# Reshaping a nanobody against a phage connector protein

The target is a phage gp6-like head-tail connector protein, or possibly one domain of it. The site combines helical surface with an intervening loop. Structures and binding changes here are computed predictions, with no measurement to confirm them.

Target: MTRDDLLTLLQADLNLLMPDETRLAQLNHLLDSAVQFITREGVVLTSPYSVEDGQLIIMYAAYLFRKRATDEGMPRMLRWTLNNRIFGKKAGTENAT

Starting nanobody: EVQLVESGGGLVQPGGSLRLSCAASGRLSGIREMGWYRQAPGKGRELVAGILVLVGKTGYADSVKGRFTISRDNAKNTLYLQMNSLRPEDTAVYYCAFRSSKSSESGTDYYIYWGQGTLVTVSS

In silico complex, binder last:
């Protein structure tokens, strides 16, 4: 998955087609924030991304976008996927519920 | 380096139909999304319909949902807008737009290519 693939798939998830320049900058900023957060958790991310890592980045960026519209916590599926990537790469697979 | 030429505009009565075409030529690699915009006199340009090339997902402005259909023919590099049940408020210049990406050493740049527009007039 390229960075452009991530942007396109994020747009599809959020139902945002042909965004104006402001919205496009926002979406790219959310993708950057997602990569930065996941990297701070100790995950090495390099482009082009695996499908698994790309999906994690998209899920986190979508969470950040939707969180601003609601005051909801991190979705369970996102939490599970993030933990599996973090701990599955370092010390073994963590069981998420 | 992408050239877009719209056609199919004209005068039509309320309730009528038109099909707009956008013929694309030039270097079409890196096109990420395609869309139709319109601009009525004295108003800003608004997105009418769009399609994400990678996944084929389409989307529409609320004002045209159920009446307009965006489609493409990859073999002919042509984008279409089928407009049904036309209303006087659909009167506008319609523009085809393609958004591209171009990677460079400093990152990826995005650019929109515009056609010259085709006039649609819905009037009795």
């Amino acid at each position: 998955m390229t960075r452009d693939d991530l942007l396109t798939l994020l747009q599809a998830d959020l139902n945002l087609l042909m965004p104006d320049e402001t919205r496009l900058a926002q979406l790219n900023h959310l993708l950057d924030s997602a990569v930065q957060f996941i990297t701070r958790e100790g995950v090495v991310l390099t482009s082009p991304y695996s499908v698994e890592d790309g999906q994690l980045i998209i899920m986190y960026a979508a969470y950040l976008f939707r969180k601003r519209a609601t005051d909801e916590g991190m979705p369970r599926m996102l939490r599970w996927t993030l933990n599996n990537r973090i701990f599955g790469k370092k010390a073994g697979t963590e069981n998420a519920t | 380096e992408v050239q877009l030429v719209e056609s199919g505009g004209g005068l039509v009565q309320p309730g009528g139909s038109l099909r707009l075409s956008c013929a694309a030529s030039g270097r079409l690699s890196g096109i990420r999304e395609m869309g139709w915009y319109r601009q009525a006199p004295g108003k800003g340009r608004e997105l009418v319909a769009g399609i994400l090339v990678l996944v084929g997902k389409t989307g529409y402005a609320d004002s045209v949902k159920g009446r307009f259909t965006i489609s493409r023919d990859n073999a002919k590099n042509t984008l279409y807008l089928q407009m049904n049940s036309l209303r006087p408020e659909d009167t506008a210049v319609y523009y085809c737009a393609f958004r591209s990406s171009k990677s460079s050493e400093s990152g990826t740049d995005y650019y929109i290519y515009w056609g010259q527009g085709t006039l649609v007039t819905v009037s009795s």

Numbering runs sequentially along each chain, without an antibody scheme. Residues discussed below 30 are the target's, and those from 30 up are the binder's. Each mutant is compared with its parent, the best design so far.

## 1. Positions 33 and 110

Glu33 in CDR1 hydrogen-bonds to the target's Gln11 and Met18 backbone and packs against Met18, while Tyr110 in CDR3 rests on Leu7 and Leu24. Are tryptophan in place of Glu33 and methionine in place of Tyr110 a help, a hindrance, or neither?

A large predicted hindrance. No reliable pose emerges. Lost hydrogen bonds or lost ring packing could each be responsible.

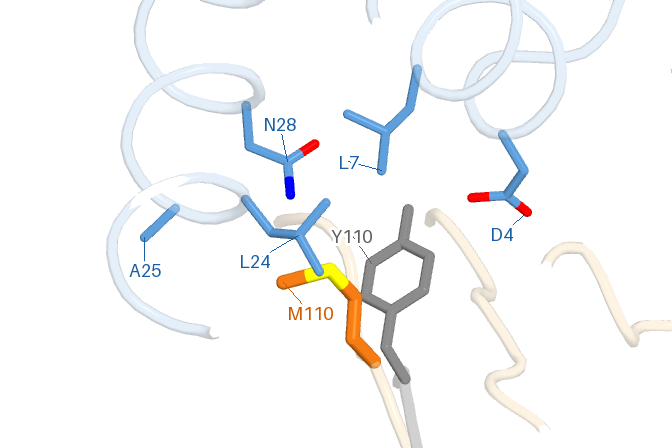
Methionine replacing Tyr110 near target Leu7 and Leu24, with the old side chain gray, the new orange and the target blue. The close-ups each come from a single predicted structure, whose polar contacts are dashed; the text goes by what most predictions agree on, which may be fewer bonds.

## 2. Positions 33, 35 and 58

Beside Glu33, Gly35 grazes the target's Met18, and Thr58 in CDR2 grazes Leu17. With glycine in place of Glu33, lysine in place of Gly35 and glutamine in place of Thr58, does the mutant bind more tightly?

No; predicted binding is far weaker, with no convincing placement. Glycine lacks glutamate's bonding group, and lysine may crowd Met18.

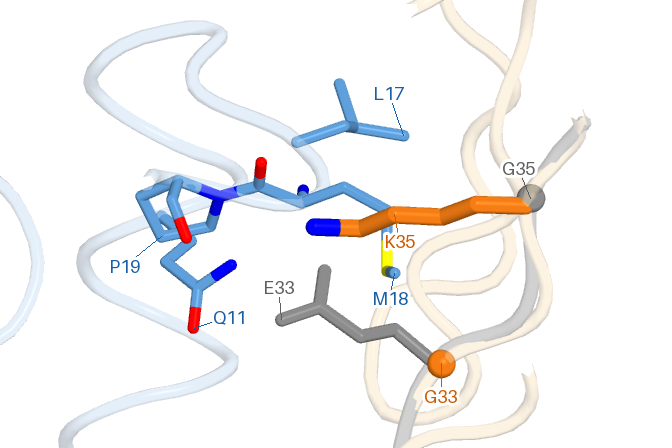
Gly33 and Lys35, overlaid on the parent's pose, near target Gln11 and Met18.

## 3. Positions 35, 55 and 110

Gly35 skims the target's Met18, Val55 in CDR2 skims Leu9 and Ala12, and Tyr110 covers Leu7 and Leu24. If aspartate takes the place of both Gly35 and Val55, and phenylalanine that of Tyr110, does the binder hold on differently?

Yes, the model has it losing hold badly, without a dependable pose. Two charges beside greasy residues may be costly, so tyrosine's missing hydroxyl cannot be singled out.

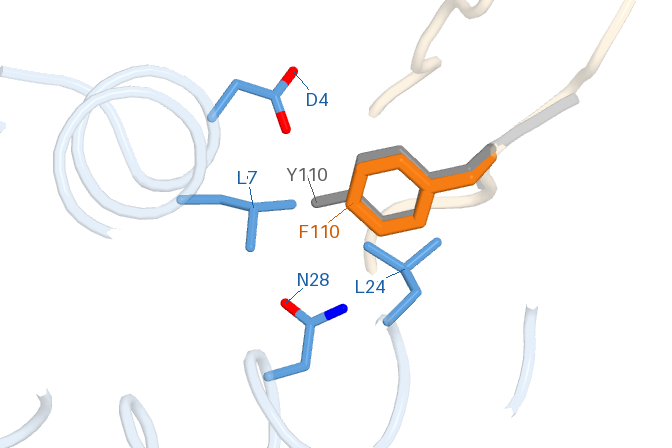
Phenylalanine replacing Tyr110, overlaid on the parent's pose, near target Leu7 and Leu24.

## 4. Position 32

Arg32 in CDR1 lies against the target's Asp4 and Leu7 and hydrogen-bonds to Thr8 and Gln11. What is isoleucine in place of Arg32 likely to do to binding?

Enhance it, the prediction says, and this mutant becomes the parent. Ile32 packs only on Asp4, while Tyr110 gains packing on Asn28. A compact side chain may fit this helix better, though the contacts alone do not explain the gain.

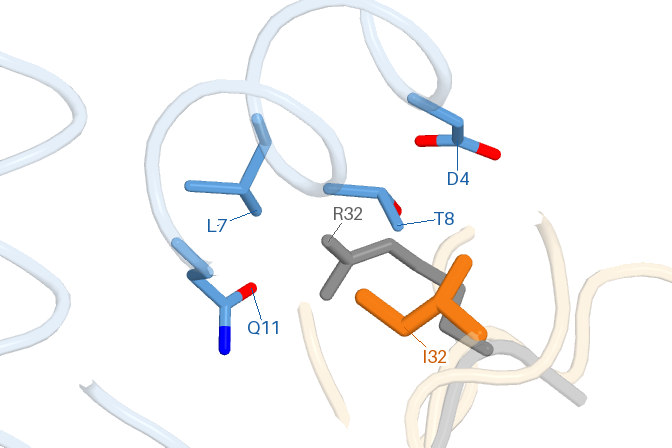
Isoleucine replacing Arg32 near target Asp4, Leu7, Thr8 and Gln11.

## 5. Positions 52 and 110

Leu52 in CDR2 nestles among the target's Thr8, Gln11, Ala12 and Leu17. Tyr110 touches Leu7, Leu24 and Asn28, hydrogen-bonding to the last. What is the verdict on methionine in place of Leu52 with isoleucine in place of Tyr110?

A major hindrance in the model, which finds no trustworthy pose. Both replacements are hydrophobic, so shape or tyrosine's hydrogen bond probably matters too.

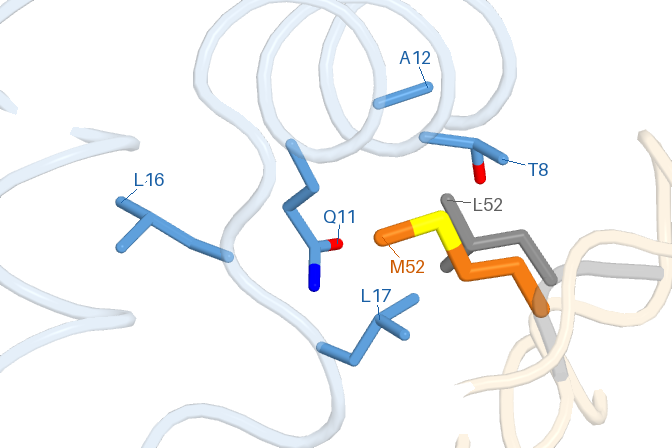
Methionine replacing Leu52 near target Thr8, Gln11, Ala12 and Leu17.

## 6. Positions 55 and 112

Val55 brushes the target's Leu9 and Ala12, and Ile112 in CDR3 brushes Met18. Does isoleucine in place of Val55, with threonine in place of Ile112, bind more tightly than the parent?

No; computed binding is weaker. Ile55 makes the same faint contacts, and Thr112 makes no lasting ones. Losing nonpolar surface near Met18 is a plausible but unisolated cause.

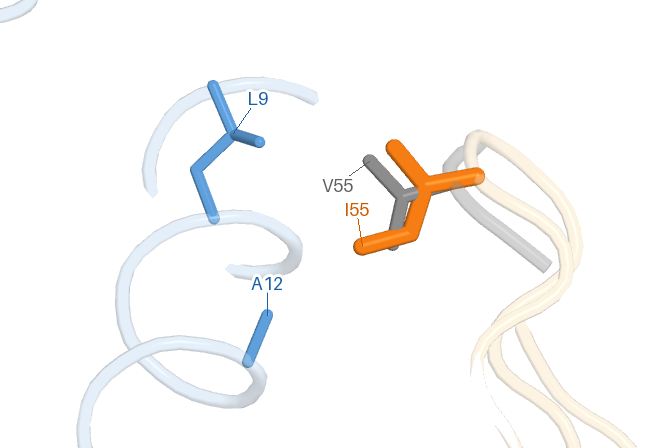
Isoleucine replacing Val55 near target Leu9 and Ala12.

## 7. Positions 32 and 33

Ile32 leans on the target's Asp4, and Glu33 bonds to Gln11 and the Met18 backbone. With valine in place of Ile32 and leucine in place of Glu33, does the grip change?

Yes, it is predicted to loosen sharply, leaving no credible pose. Leucine's side chain cannot hydrogen-bond, which seems more serious than shortening residue 32.

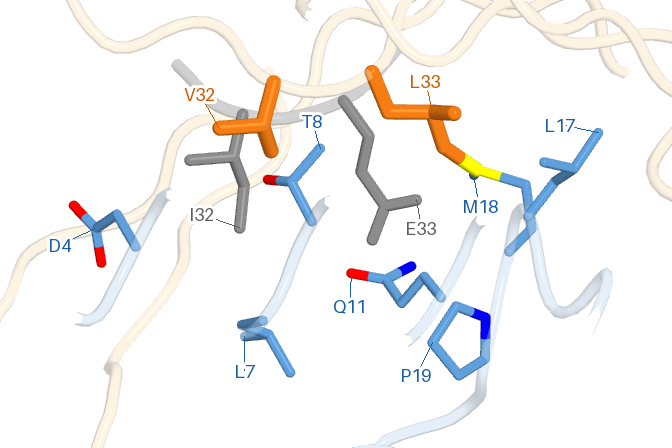
Val32 and Leu33 near target Asp4, Gln11 and Met18.

## 8. Positions 32, 33 and 59

Ile32 meets the target's Asp4, Glu33 bridges Gln11 and Met18, and Gly59 in CDR2 just reaches Leu17. What are serine in place of Ile32, lysine in place of Glu33 and phenylalanine in place of Gly59 likely to do?

Greatly diminish predicted binding. The complex has no settled arrangement. Lysine cannot accept hydrogen bonds as glutamate does, but lost packing at 32 or crowding at 59 could also contribute.

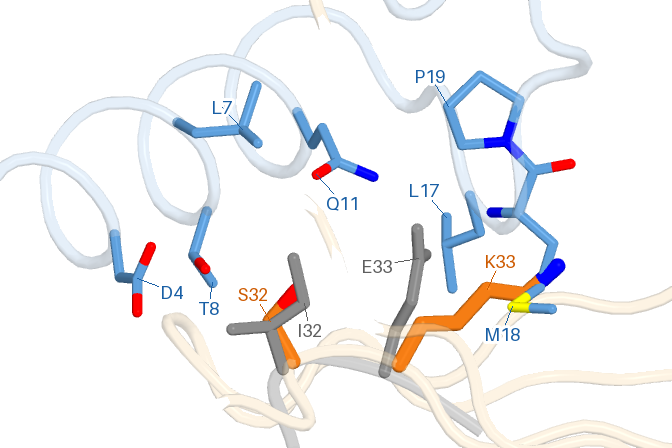
Ser32 and Lys33, overlaid on the parent's pose, near target Asp4, Gln11 and Met18.

## 9. Positions 59 and 110

Gly59 grazes the target's Leu17, while Tyr110 spans Leu7, Leu24 and Asn28. Would alanine in place of Gly59 and glycine in place of Tyr110 help, hinder, or neither?

Hinder, and heavily, by the prediction. Ala59, Glu33 and Lys57 gain packing on Leu17, and Lys57 bonds to Asn15. However, Gly110 only skims Leu24, and Arg99 loses its bond to the Pro19 backbone. The missing ring probably outweighs the gains.

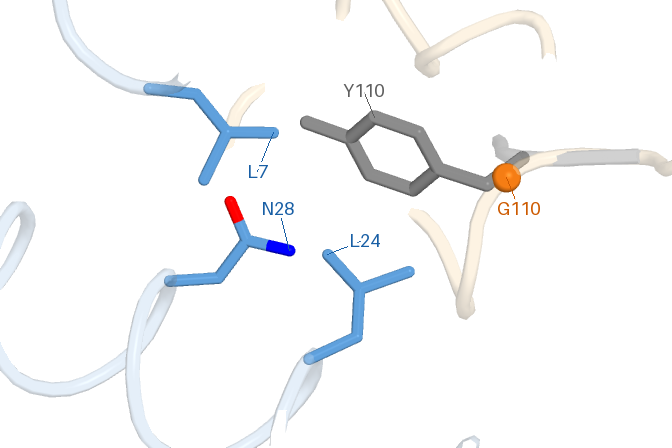
Glycine replacing Tyr110 near target Leu7, Leu24 and Asn28.

## 10. Positions 30, 33 and 55

Gly30 in CDR1 has no lasting target contact, Glu33 bonds to Gln11 and the Met18 backbone, and Val55 skims Leu9 and Ala12. Is binding tighter with serine in place of Gly30, asparagine in place of Glu33 and isoleucine in place of Val55?

Yes, predicted binding is tighter, making this the new parent. Ser30 hydrogen-bonds to Asp4. Asn33 keeps the Gln11 bond and Met18 packing but bonds to the Leu17 backbone, perhaps helped by an amide that both donates and accepts. Ile55 packs on Thr8 and Leu9, while Leu54 shifts from Asp5 and Leu9 to Asp4, and Leu52 leaves Thr8. No single mutation can claim the credit.

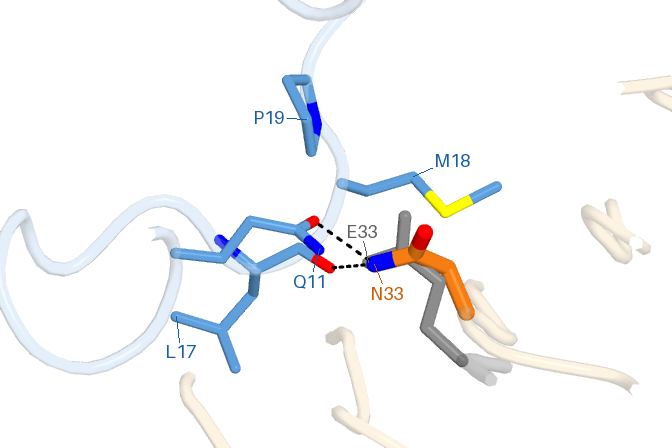
Asparagine replacing Glu33 near target Gln11, Leu17 and Met18.

## 11. Positions 33, 99 and 112

Asn33 bonds to the target's Gln11 and Leu17 backbone. Arg99 in CDR3 bonds to the Pro19 backbone and touches Leu24, and Ile112 packs on Met18. Does the hold change with aspartate in place of Asn33, isoleucine in place of Arg99 and threonine in place of Ile112?

Yes, the modelled hold is far poorer, with no reliable pose. Aspartate lacks asparagine's donor and threonine offers less nonpolar surface, but the three effects cannot be separated.

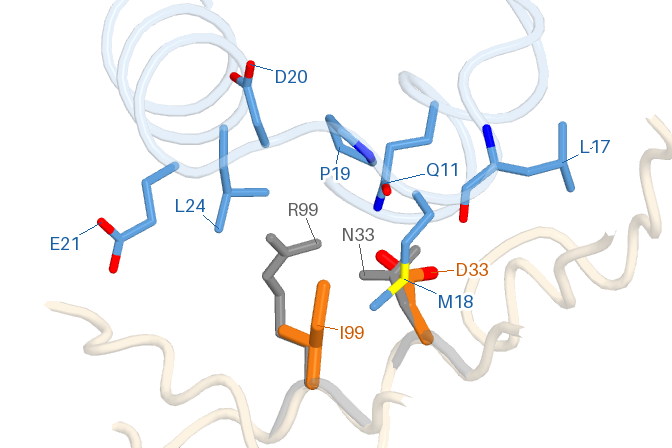
Asp33 and Ile99, overlaid on the parent's pose, near target Gln11, Pro19 and Leu24.

## 12. Positions 99 and 111

Arg99 reaches the target's Pro19 backbone and Leu24, whereas Tyr111 makes no persistent contact. What should valine in place of Arg99 and threonine in place of Tyr111 do to binding?

Strengthen it, as modelled, and both are carried forward. Val99 packs on Met18, Pro19 and Leu24, and Thr111 grazes Leu24. Framework Tyr37 now bonds to the Pro19 backbone, Asn33 touches Pro19 and Ile32 reaches Leu7, though Ile55 leaves Leu9 and Lys57 leaves Ala12. Valine plausibly suits this greasy patch, but it is not tested alone.

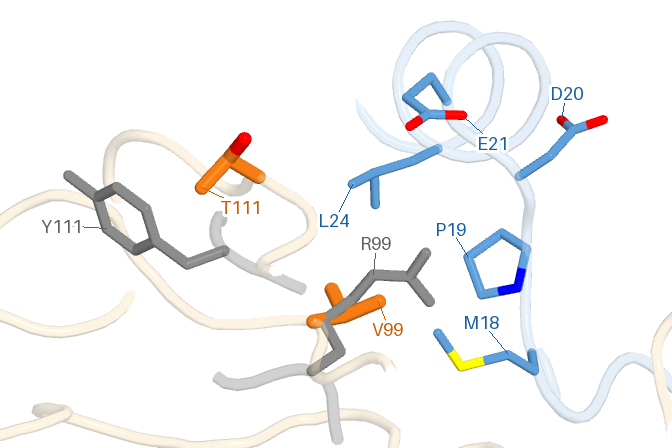
Val99 and Thr111 near target Met18, Pro19 and Leu24.

## 13. Position 32

Ile32 now sits on the target's Asp4 and Leu7. Is arginine in place of Ile32 a help, a hindrance, or neither?

A severe predicted hindrance, with no convincing pose. The starting design accommodates arginine, so the remodelled interface may leave less room for it.

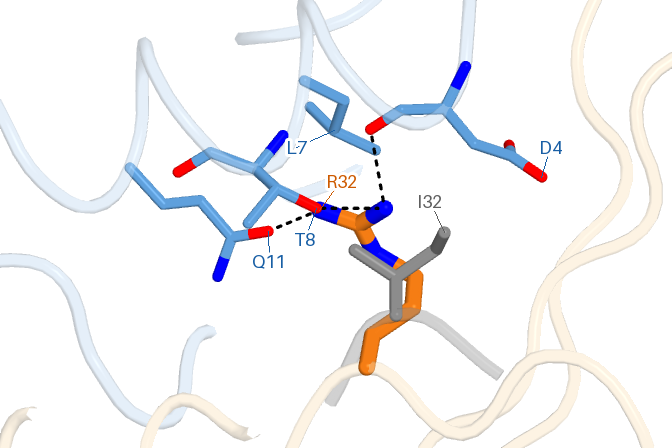
Arginine replacing Ile32 near target Asp4 and Leu7.

## 14. Position 110

Tyr110 now packs on the target's Arg3, Asp4, Leu7 and Leu24, and hydrogen-bonds to Asp4's side chain and backbone. Does glutamate in place of Tyr110 bind more tightly?

No; computed binding is much weaker, and the pose is uncertain. Glutamate removes the ring and would bring negative charge near Asp4, both probably costly.

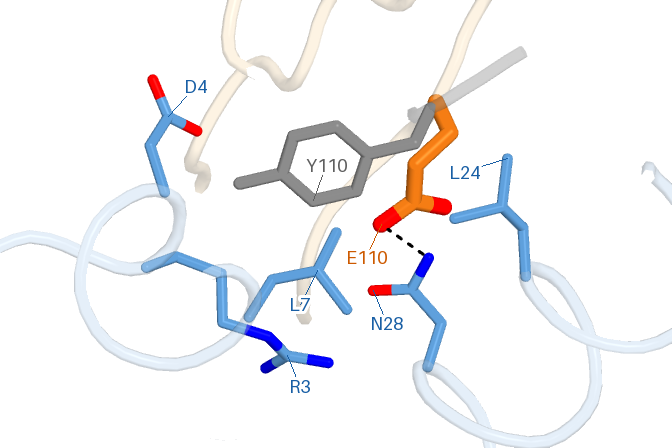
Glutamate replacing Tyr110 near target Arg3, Asp4, Leu7 and Leu24.

## 15. Position 52

Leu52 again contacts the target's Thr8, Gln11, Ala12 and Leu17. With alanine in place of Leu52, does the binder hold on differently?

Yes, it is expected to lose some hold. Ala52 only grazes Leu17, and Lys57 slips off that residue, although Tyr110 regains Asn28. Alanine appears too short to fill the space between helix and loop.

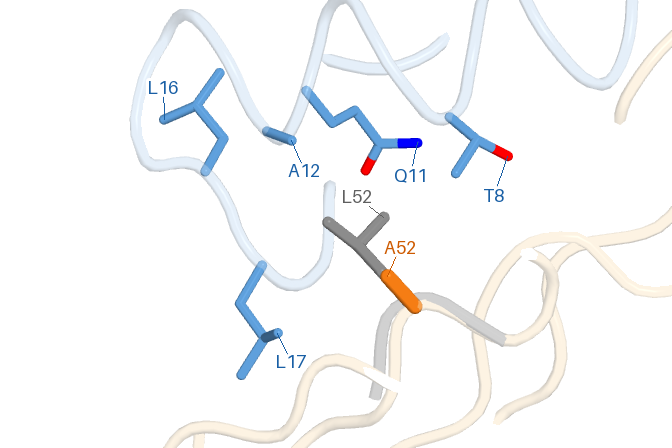
Alanine replacing Leu52 near target Thr8, Gln11, Ala12 and Leu17.

## 16. Positions 55, 107 and 112

Ile55 touches the target's Thr8, the Gly107 backbone bonds to Asp4, and Ile112 lies on Asp20, Glu21 and Leu24. What are tryptophan in place of Ile55, serine in place of Gly107 and lysine in place of Ile112 likely to do?

Diminish predicted binding greatly. Trp55 covers Thr8 and Leu9, and Lys112 bonds to the Pro19 backbone and, through its own backbone, to Glu21. But Ser107 has no lasting contact, Asn33 and Tyr37 lose Pro19, and Lys57 loses Leu17. The new bonds apparently fail to repay those losses.

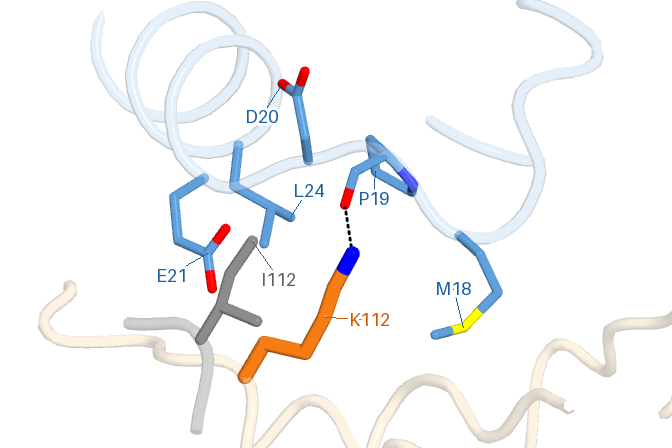
Lysine replacing Ile112 near target Pro19, Asp20, Glu21 and Leu24.

## What does this target want from a binder?

The best design is mutant 12, predicted to bind far better than the start, with a confidently modelled interface. It carries Ser30, Ile32, Asn33, Ile55, Val99 and Thr111.

Final nanobody: EVQLVESGGGLVQPGGSLRLSCAASGRLSSIINMGWYRQAPGKGRELVAGILVLIGKTGYADSVKGRFTISRDNAKNTLYLQMNSLRPEDTAVYYCAFVSSKSSESGTDYTIYWGQGTLVTVSS

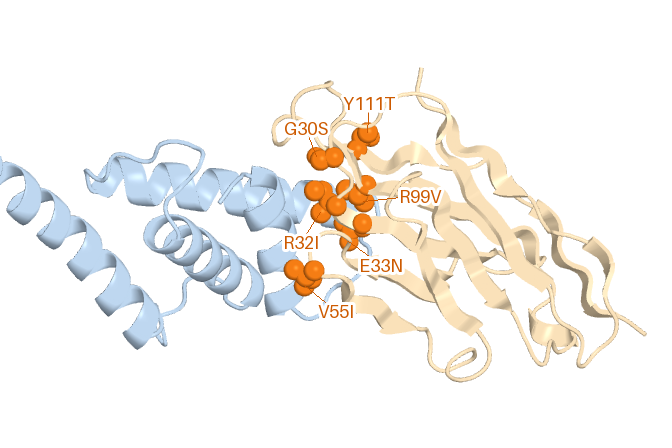
The final complex, with the target pale blue, the binder pale orange and side chains changed from the start as orange spheres.

Against the target's helices, the predictions favor compact isoleucine at 32, leucine's bulk at 52 and tyrosine at 110, its ring covering Leu7 and Leu24. Single mutations support these three choices. Ser30 and the Gly107 backbone add hydrogen bonds to Asp4, while Leu54 and Ile55 cover Thr8.

Along the target's loop, they favor a hydrogen-bonding side chain at 33, with asparagine in the best design, and nonpolar packing from Tyr37, Leu47 and Val99 around Met18, with Ile112 beside Leu24. These preferences rest on combined mutations and modelled contacts.

The predictions argue against arginine at 32, shrinking Leu52 and replacing Tyr110. Less certainly, they discourage charge at 35, polar residues at 112, and anything tried at 33 other than glutamate or asparagine.